# A nanobody against a phage protein

The nanobody covers a surface of strands and loops on its target, a phage protein, where hydrophobic side chains lie among charged and polar ones. All structures and outcomes here are computed, and none has been confirmed by experiment.

Target sequence: MNNTIENVKITKTFLGREDHGILTCYLTVEGYGFGVSIGGYCLDKYDEHKKKRVAFHKSFELIDRILEVAGANSWEELQGKYIRVKSNGFGGRVTKIGNLIKDDWLDFDTFFKEETDE

Starting binder: EVKLVESGGGLVQPGGSLRLSCAASGSSSILALMGWYRQTPGKQRDLVADIFVEGNAHYGDSVKGRFTISRDNTKNTVYLQMNSLKPEDTAVYYCYGVSLDQTIYWGQGTQVTVSS

Computed backbone of the complex, before any changes:
Amino acid sequence: MNNTIENVKITKTFLGREDHGILTCYLTVEGYGFGVSIGGYCLDKYDEHKKKRVAFHKSFELIDRILEVAGANSWEELQGKYIRVKSNGFGGRVTKIGNLIKDDWLDFDTFFKEETDE
Amino acid sequence: EVKLVESGGGLVQPGGSLRLSCAASGSSSILALMGWYRQTPGKQRDLVADIFVEGNAHYGDSVKGRFTISRDNTKNTVYLQMNSLKPEDTAVYYCYGVSLDQTIYWGQGTQVTVSS
Repeated sequence: MNNTIENVKITKTFLGREDHGILTCYLTVEGYGFGVSIGGYCLDKYDEHKKKRVAFHKSFELIDRILEVAGANSWEELQGKYIRVKSNGFGGRVTKIGNLIKDDWLDFDTFFKEETDE
Repeated sequence: EVKLVESGGGLVQPGGSLRLSCAASGSSSILALMGWYRQTPGKQRDLVADIFVEGNAHYGDSVKGRFTISRDNTKNTVYLQMNSLKPEDTAVYYCYGVSLDQTIYWGQGTQVTVSS
């Protein structure tokens, strides 16, 4: 697979409830000649014992990492920031976001795999 | 105001080599990230390579193993050594740089043509 790195501007953000209460976040970014949404990750989880959706601590860690990578102090400051994105070559799915002035990356695939370790 | 001046482009035969350089002037501080994009007619600009001030470099998959990026922080200059050039590498190569306040600067572009 080809990995593509692009420097992109965050043009829209979302953090909130979607689809009848599912907590979700995503970023919309625009690069040279394209735009794509990143995320759509479910920020809560279903608790089988409680039979309802509950808070998930990794969601706060994800938000904190997004802010750190973008160099923002609040979710509202994300719009207008530039970040780096890394996509797999098949379909163009963004797997990582990175900082423009430090070589600091958030890898969405590995981030959620660490759930069982903490 | 930062200005980026590219040099080293030209015509080369397949399998040949070229070395691009790009010097930043007008900046009182070092650029945190420097590198190149390239654009072929009718296509989007693609990242070729870039390098952080600490020396960490990233490459596009199509050039990995053939191109080497380096920088001289005392001259605020970035170099791209392009080896084993292919006709598919024919493009306008644009230098870019990112200042510490995250402003992005672009050069004017230099043509690289790989042809017999």

Numbering runs sequentially along each chain, without an antibody scheme. Every change is made in the binder, on the best design so far.

## 1. Ser29Phe and His58Asp

Ser29 in CDR1 has no steady contact; His58 in CDR2 touches target Ile5 and Trp105 and hydrogen-bonds to Asp103. Is changing both a gain, loss or wash?

Prediction: A large loss, with no reliable binding pose. Asp58 may repel target Asp103, though Phe29 could contribute.

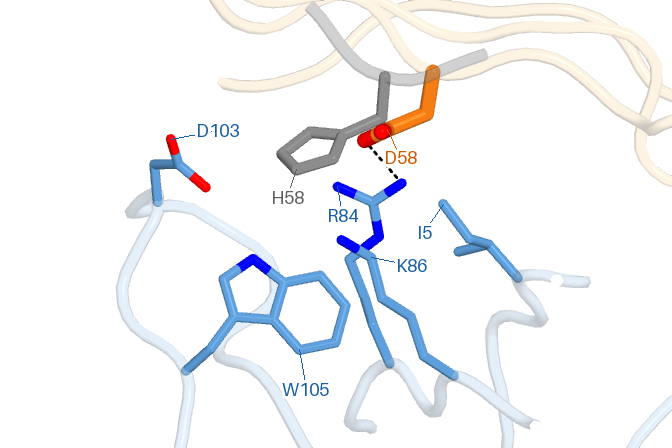
His58Asp (old side chain gray, new orange) is shown with target Ile5, Asp103 and Trp105 (blue). These views use one predicted model apiece and draw its polar contacts as dashes; the text counts only contacts that most of the models share.

## 2. Ala32Pro and His58Tyr

Ala32 in CDR1 rests on target Ile101, and His58 on target Ile5, Asp103 and Trp105. Would these changes strengthen the modelled grip?

Prediction: Yes, and both carry forward. Pro32 still meets Ile101. Tyr58 keeps histidine's contacts, reaches target Lys86 and adds a hydrogen bond to Trp105, although binder Asp61 loses one to target Asn3. The longer, hydroxyl-tipped side chain probably suits this partly polar patch; proline may also stiffen CDR1.

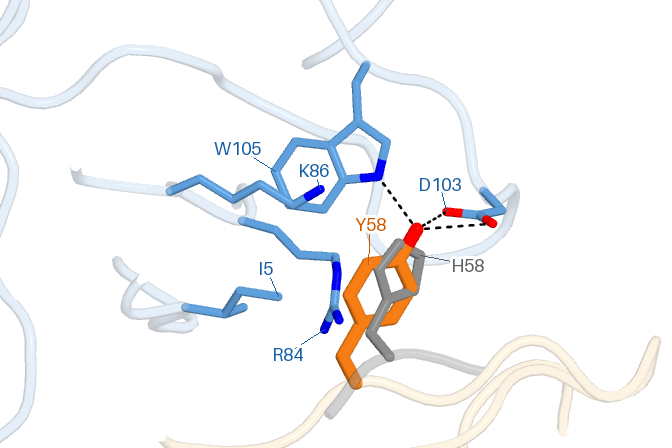
His58Tyr is shown with target Ile5, Lys86, Asp103 and Trp105.

## 3. Ser99Asp and Leu100Tyr

Both original CDR3 residues only graze target Ile101. What is the expected binding outcome?

Prediction: Probably improved binding, and both changes stay. Asp99 remains peripheral, while Tyr100 packs against Ile101, plausibly helped by its broad ring. Elsewhere, the backbones of binder Leu47 and Asp61 gain hydrogen bonds to target Asn3.

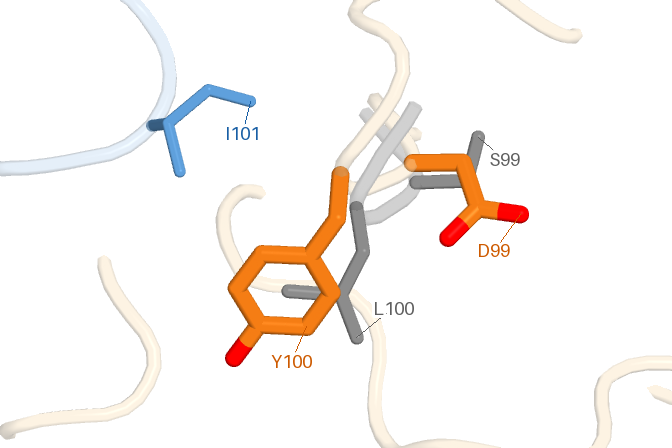
Ser99Asp and Leu100Tyr appear with target Ile101.

## 4. Asp99Ser and Tyr100Lys

Asp99 brushes target Ile101, and Tyr100 lies against it. Would one anticipate weaker binding than in the best design so far?

Prediction: Yes, weaker binding is anticipated. Both new residues merely skim Ile101, and hydrogen bonds to target Asn3 and Asn7 disappear elsewhere. Losing the ring's packing is a plausible cause.

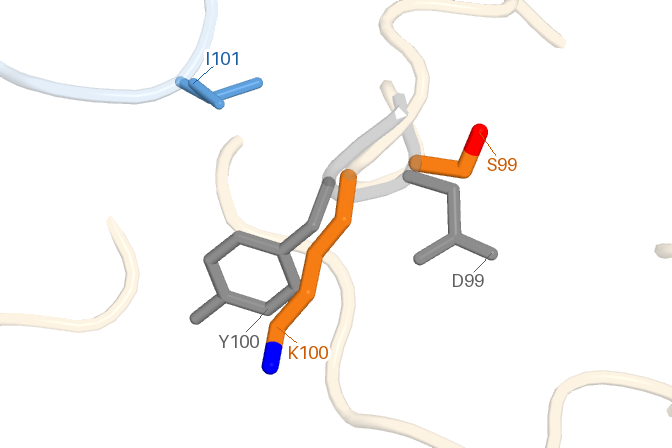
Asp99Ser and Tyr100Lys appear with target Ile101.

## 5. Tyr58Phe and Ile104Val

Tyr58 hydrogen-bonds to target Asp103 and Trp105; Ile104 in CDR3 touches target Tyr82. Gain, loss or wash?

Prediction: A large loss. Phe58 still packs, trading target Lys86 for Arg84, but has no hydroxyl for hydrogen bonding. The shorter Val104 loses Tyr82. Either loss could matter.

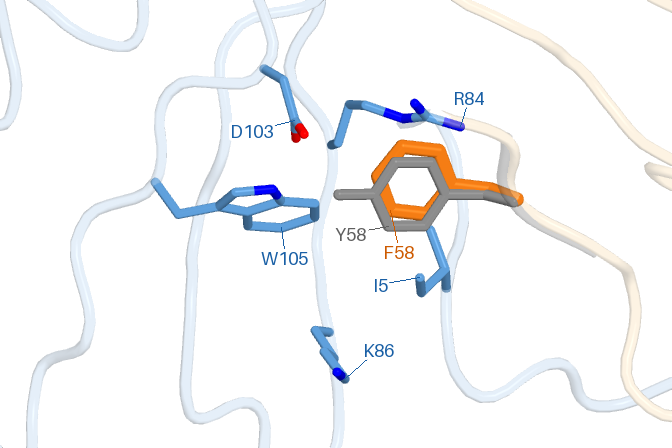
Tyr58Phe is shown with target Arg84, Lys86, Asp103 and Trp105.

## 6. Leu33Ile and Tyr58Gly

Leu33 in CDR1 meets target Leu100; Tyr58 covers target Ile5, Lys86, Asp103 and Trp105. Would this variant grip more strongly in the model?

Prediction: No, the expected grip is far weaker, and no dependable pose emerges. Glycine removes the whole side chain, probably leaving a gap; the share due to Ile33 is unknown.

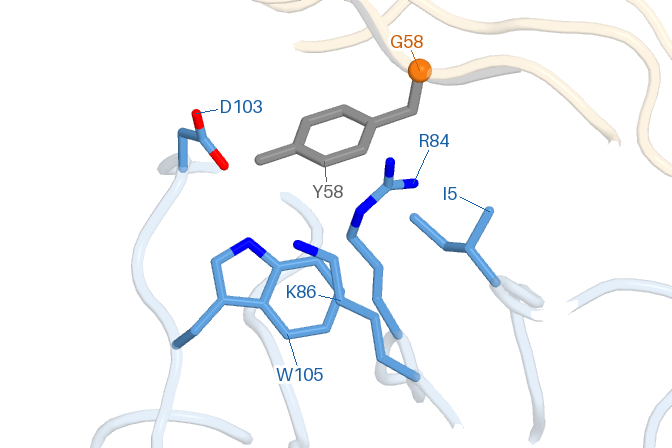
Tyr58Gly is overlaid on the earlier pose, with target Ile5, Lys86, Asp103 and Trp105.

## 7. Gln102Trp and Ile104Trp

In CDR3, Gln102 touches target Ile101, and Ile104 touches target Tyr82. What binding outcome is expected?

Prediction: Probably improved binding, and both changes carry forward. Trp102 spreads over target Ala70, Gly71, Asn99, Leu100 and Ile101, and Trp104 over target Asn7, Tyr82 and Leu100. The large rings likely bury more hydrophobic surface, outweighing the packing that binder Tyr100 loses on target Ile101 and binder Trp106 on target Tyr32.

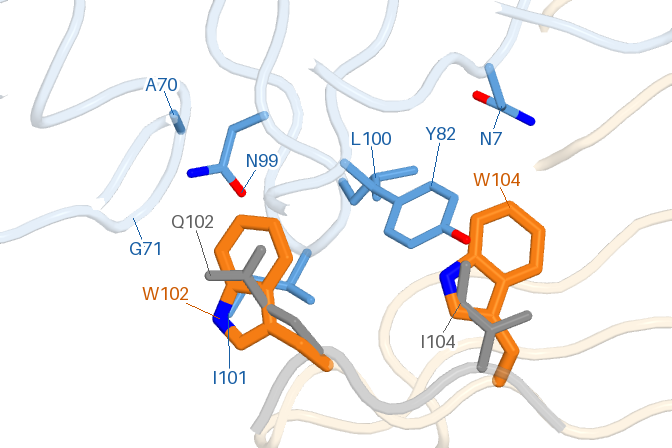
Gln102Trp and Ile104Trp appear with target Asn7, Ala70, Tyr82, Leu100 and Ile101.

## 8. Tyr58Leu and Tyr96Leu

Tyr58 hydrogen-bonds to target Asp103 and Trp105, and Tyr96 in CDR3 to target Asn7. Would one anticipate this variant binding less well?

Prediction: Yes, much weaker binding is anticipated, and the binder's placement becomes uncertain. Leucine offers neither ring nor hydroxyl, which may hurt at either site.

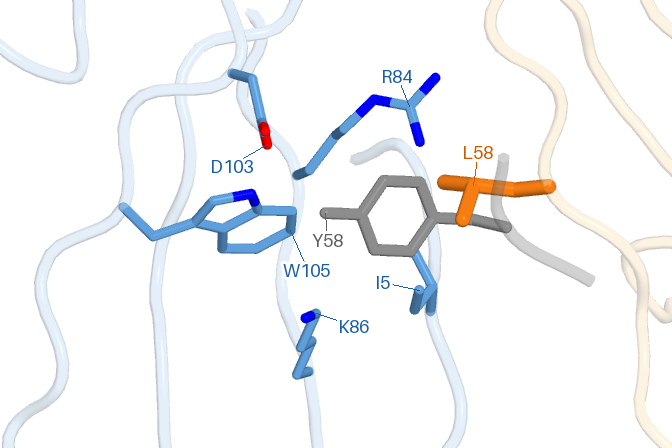
Tyr58Leu is shown with target Ile5, Asp103 and Trp105.

## 9. Tyr58Asn and Trp104Val

Tyr58 sits on the patch around target Trp105; Trp104 contacts target Asn7, Tyr82 and Leu100. Is this pair a gain, loss or wash?

Prediction: A large loss, without a trustworthy pose. Both replacements are probably too small to cover what the rings cover.

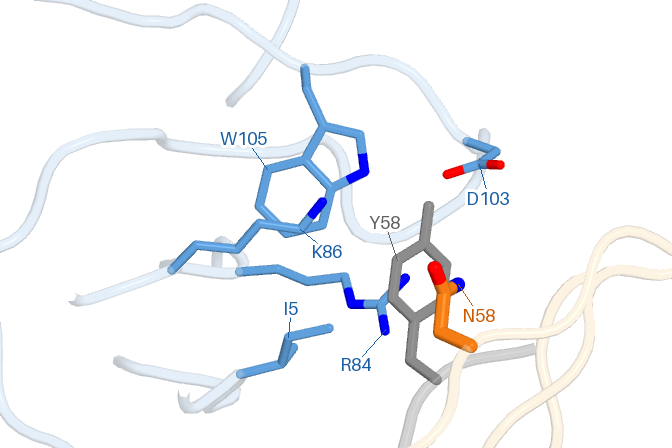
Tyr58Asn is shown with target Ile5, Asp103 and Trp105.

## 10. Leu33Ile and Tyr58Leu

Leu33 rests on target Leu100, while Tyr58 bonds to target Asp103 and Trp105. Would these changes tighten the predicted hold?

Prediction: No, the computed hold weakens greatly, leaving the contacts unresolved. Hydrophobicity alone may not suffice at position 58, though isoleucine's different branching could also disturb position 33.

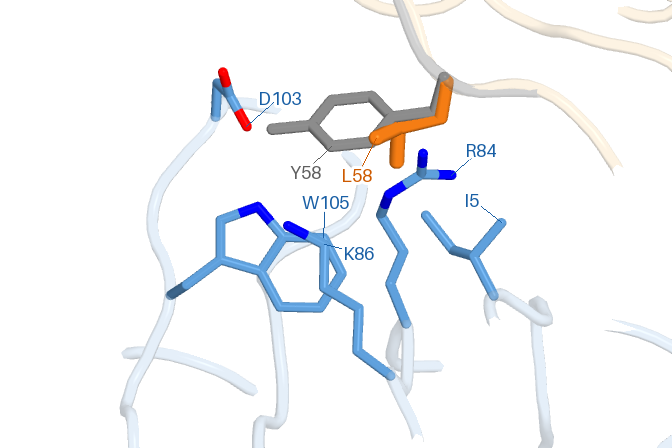
Tyr58Leu is overlaid on the earlier pose, with target Ile5, Asp103 and Trp105.

## 11. Tyr58Ile and Tyr100Arg

Tyr58 lies across target Ile5, Lys86, Asp103 and Trp105; Tyr100 now only grazes target Ile101. What is expected of binding?

Prediction: Probably much diminished binding, with no convincing pose. Ile58 cannot reproduce tyrosine's hydrogen bonds, a likely cause, although Arg100 may contribute.

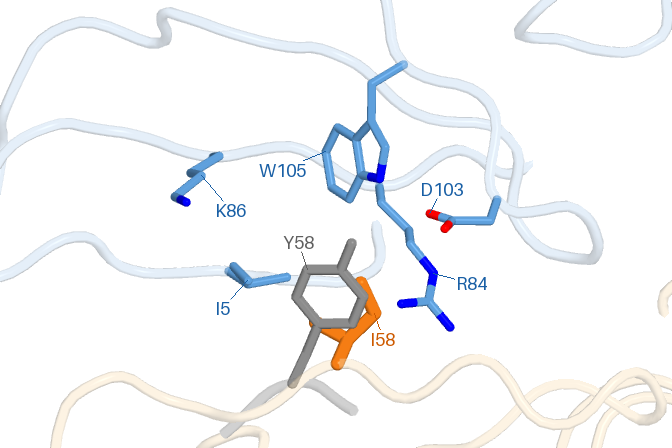
Tyr58Ile is shown with target Ile5, Lys86, Asp103 and Trp105.

## 12. Pro32Ile and Tyr59Phe

Pro32 presses on target Ile101; Tyr59 in CDR2 brushes target Ile5. Should one anticipate poorer binding than in the best design so far?

Prediction: Yes, far poorer binding is anticipated. The binder shifts, and neither new residue holds a steady contact. Binder Leu33 leaves target Leu100, and binder Tyr37 trades target Asn7 and Tyr32 for Glu6. The shift may explain the drop despite some new CDR2 contacts, but which change drives it is unclear.

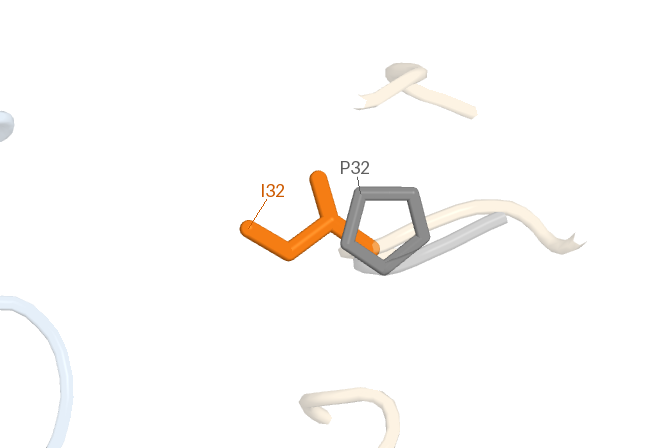
Pro32Ile is shown with the old binder overlaid on the new pose and no target residue near enough to draw.

## 13. Pro32Ala and Tyr100Asp

Pro32 sits against target Ile101, which Tyr100 only skims. Gain, loss or wash?

Prediction: A loss. Contacts at both positions stay much the same, so they do not explain it. Elsewhere, binder Val98 gains packing on target Leu100, while binder Leu47 and Asp61 lose their backbone hydrogen bonds to target Asn3.

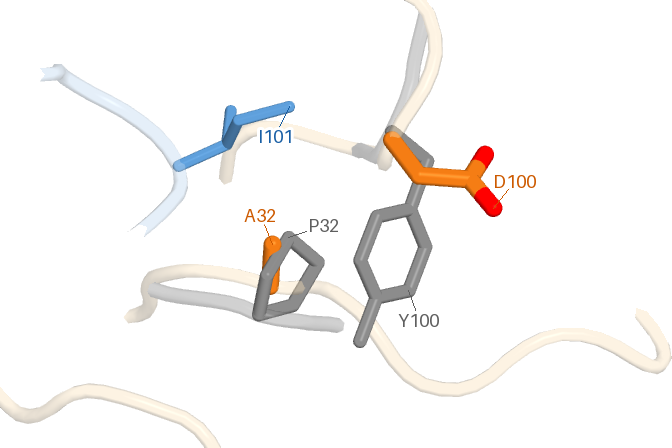
Pro32Ala and Tyr100Asp appear with target Ile101.

## 14. Pro32Gln and Asp50Asn

Pro32 touches target Ile101; Asp50 in CDR2 forms a salt bridge with target Arg84 and a hydrogen bond with Asn7. Would the modelled grip strengthen?

Prediction: No, it is expected to weaken sharply, and the binder cannot be placed reliably. Neutral Asn50 cannot form the salt bridge, and polar Gln32 may suit Ile101 poorly.

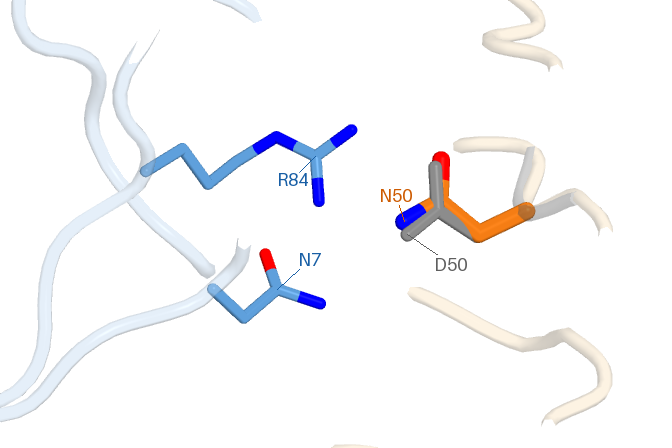
Asp50Asn is overlaid on the earlier pose, with target Asn7 and Arg84.

## 15. Phe52Leu and Asn56Asp

In CDR2, Phe52 contacts target Arg84, Ile101, Lys102 and Asp103, and Asn56 hydrogen-bonds to that aspartate. What is the expected effect on binding?

Prediction: Probably greatly diminished binding, with no settled pose. Leu52 may cover less surface, and Asp56 may repel target Asp103.

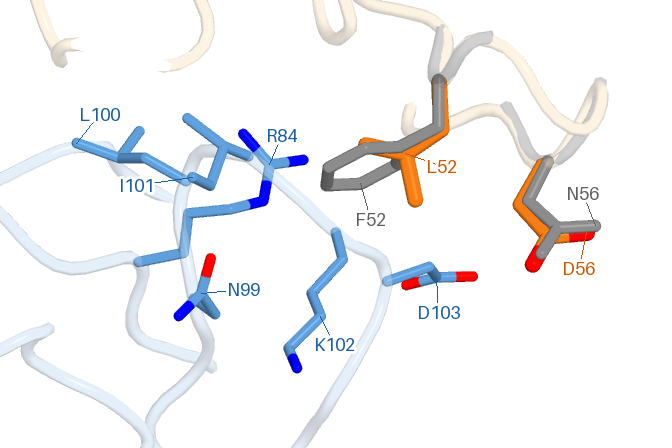
Phe52Leu and Asn56Asp are overlaid on the earlier pose, with target Arg84, Ile101, Lys102 and Asp103.

## 16. Phe52Trp and Tyr58Arg

Phe52 lies against target Arg84 and the Ile101 loop, and Tyr58 against target Lys86 and the Trp105 patch. Would one anticipate weaker binding?

Prediction: Yes, far weaker binding is anticipated, and the arrangement is uncertain. Trp52 may crowd its site, while Arg58 would bring positive charge near target Arg84 and Lys86.

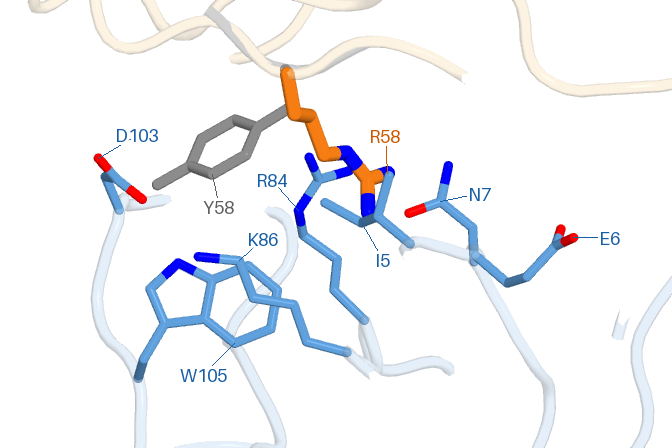
Tyr58Arg is overlaid on the earlier pose, with target Arg84, Lys86, Asp103 and Trp105.

## 17. Asp50Asn and Phe52Trp

Asp50 pairs with the charge of target Arg84, and Phe52 packs against the same arginine. Is this variant a gain, loss or wash?

Prediction: A large loss, with no credible pose. Removing the charge, enlarging the ring or both may spoil the fit around Arg84.

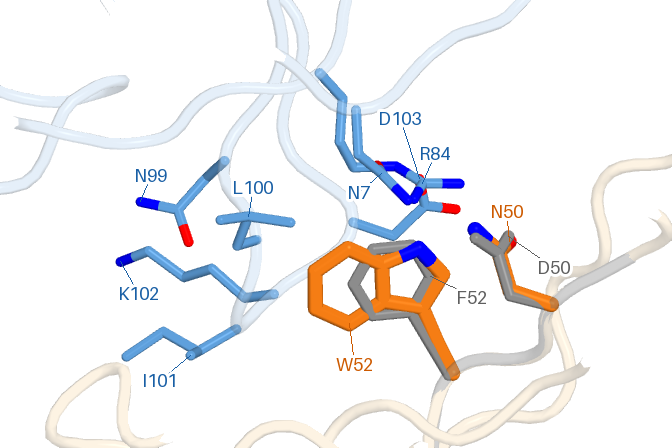
Asp50Asn and Phe52Trp are overlaid on the earlier pose, with target Asn7, Arg84, Ile101 and Asp103.

## 18. Pro32Ala and Tyr58Asp

Pro32 meets target Ile101; Tyr58 hydrogen-bonds to target Asp103 and Trp105. Would these changes strengthen the computed grip?

Prediction: No, the predicted grip is much weaker, and no clear pose forms. Asp58 probably sacrifices ring packing while repelling Asp103; Ala32 may add to the cost.

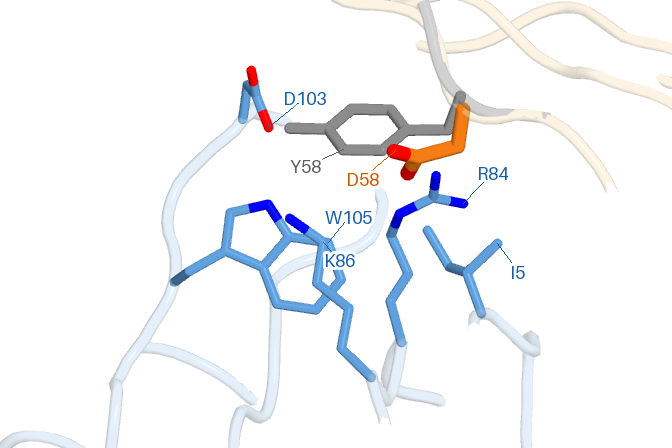
Tyr58Asp is shown with target Ile5, Asp103 and Trp105.

## What this target wants from a binder

Variant 7 is the best overall, combining Ala32Pro, His58Tyr, Ser99Asp, Leu100Tyr, Gln102Trp and Ile104Trp. Its interface is confidently modelled, and its predicted binding is far better than at the start.

Final binder: EVKLVESGGGLVQPGGSLRLSCAASGSSSILPLMGWYRQTPGKQRDLVADIFVEGNAYYGDSVKGRFTISRDNTKNTVYLQMNSLKPEDTAVYYCYGVDYDWTWYWGQGTQVTVSS

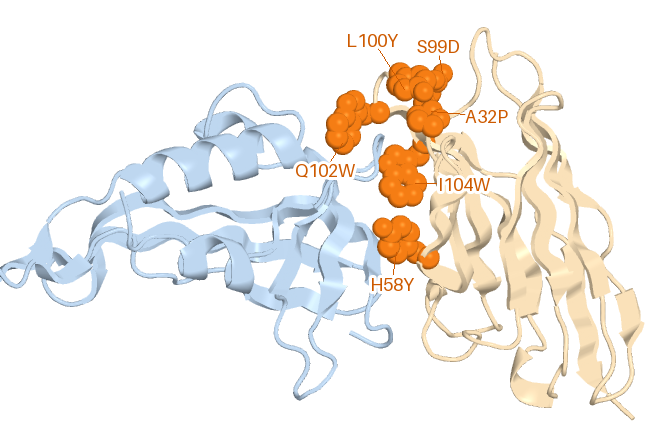
The final complex shows the target in pale blue, the binder in pale orange and the changed side chains as orange spheres.

Because the changes come in pairs, each position's role is an inference. In CDR2, the predictions favor a negative charge at 50 for target Arg84, phenylalanine at 52, and a neutral hydrogen-bonding side chain at 56. At 58 they favor tyrosine, whose ring packs while its hydroxyl can bond to target Asp103 and Trp105. Every variant replacing it fares far worse.

Around target Tyr82, Leu100 and Ile101, they favor large aromatics at binder positions 102 and 104, with Pro32, Leu33 and, less clearly, Tyr100 in support. Binder Tyr37, Asp50 and Tyr96 supply hydrogen bonds to target Asn7, and the backbones of framework Leu47 and Asp61 to target Asn3.

The predictions argue against placing acidic side chains beside target Asp103, neutralizing binder Asp50, resizing binder Phe52, or shrinking the side chains at binder positions 58 and 104.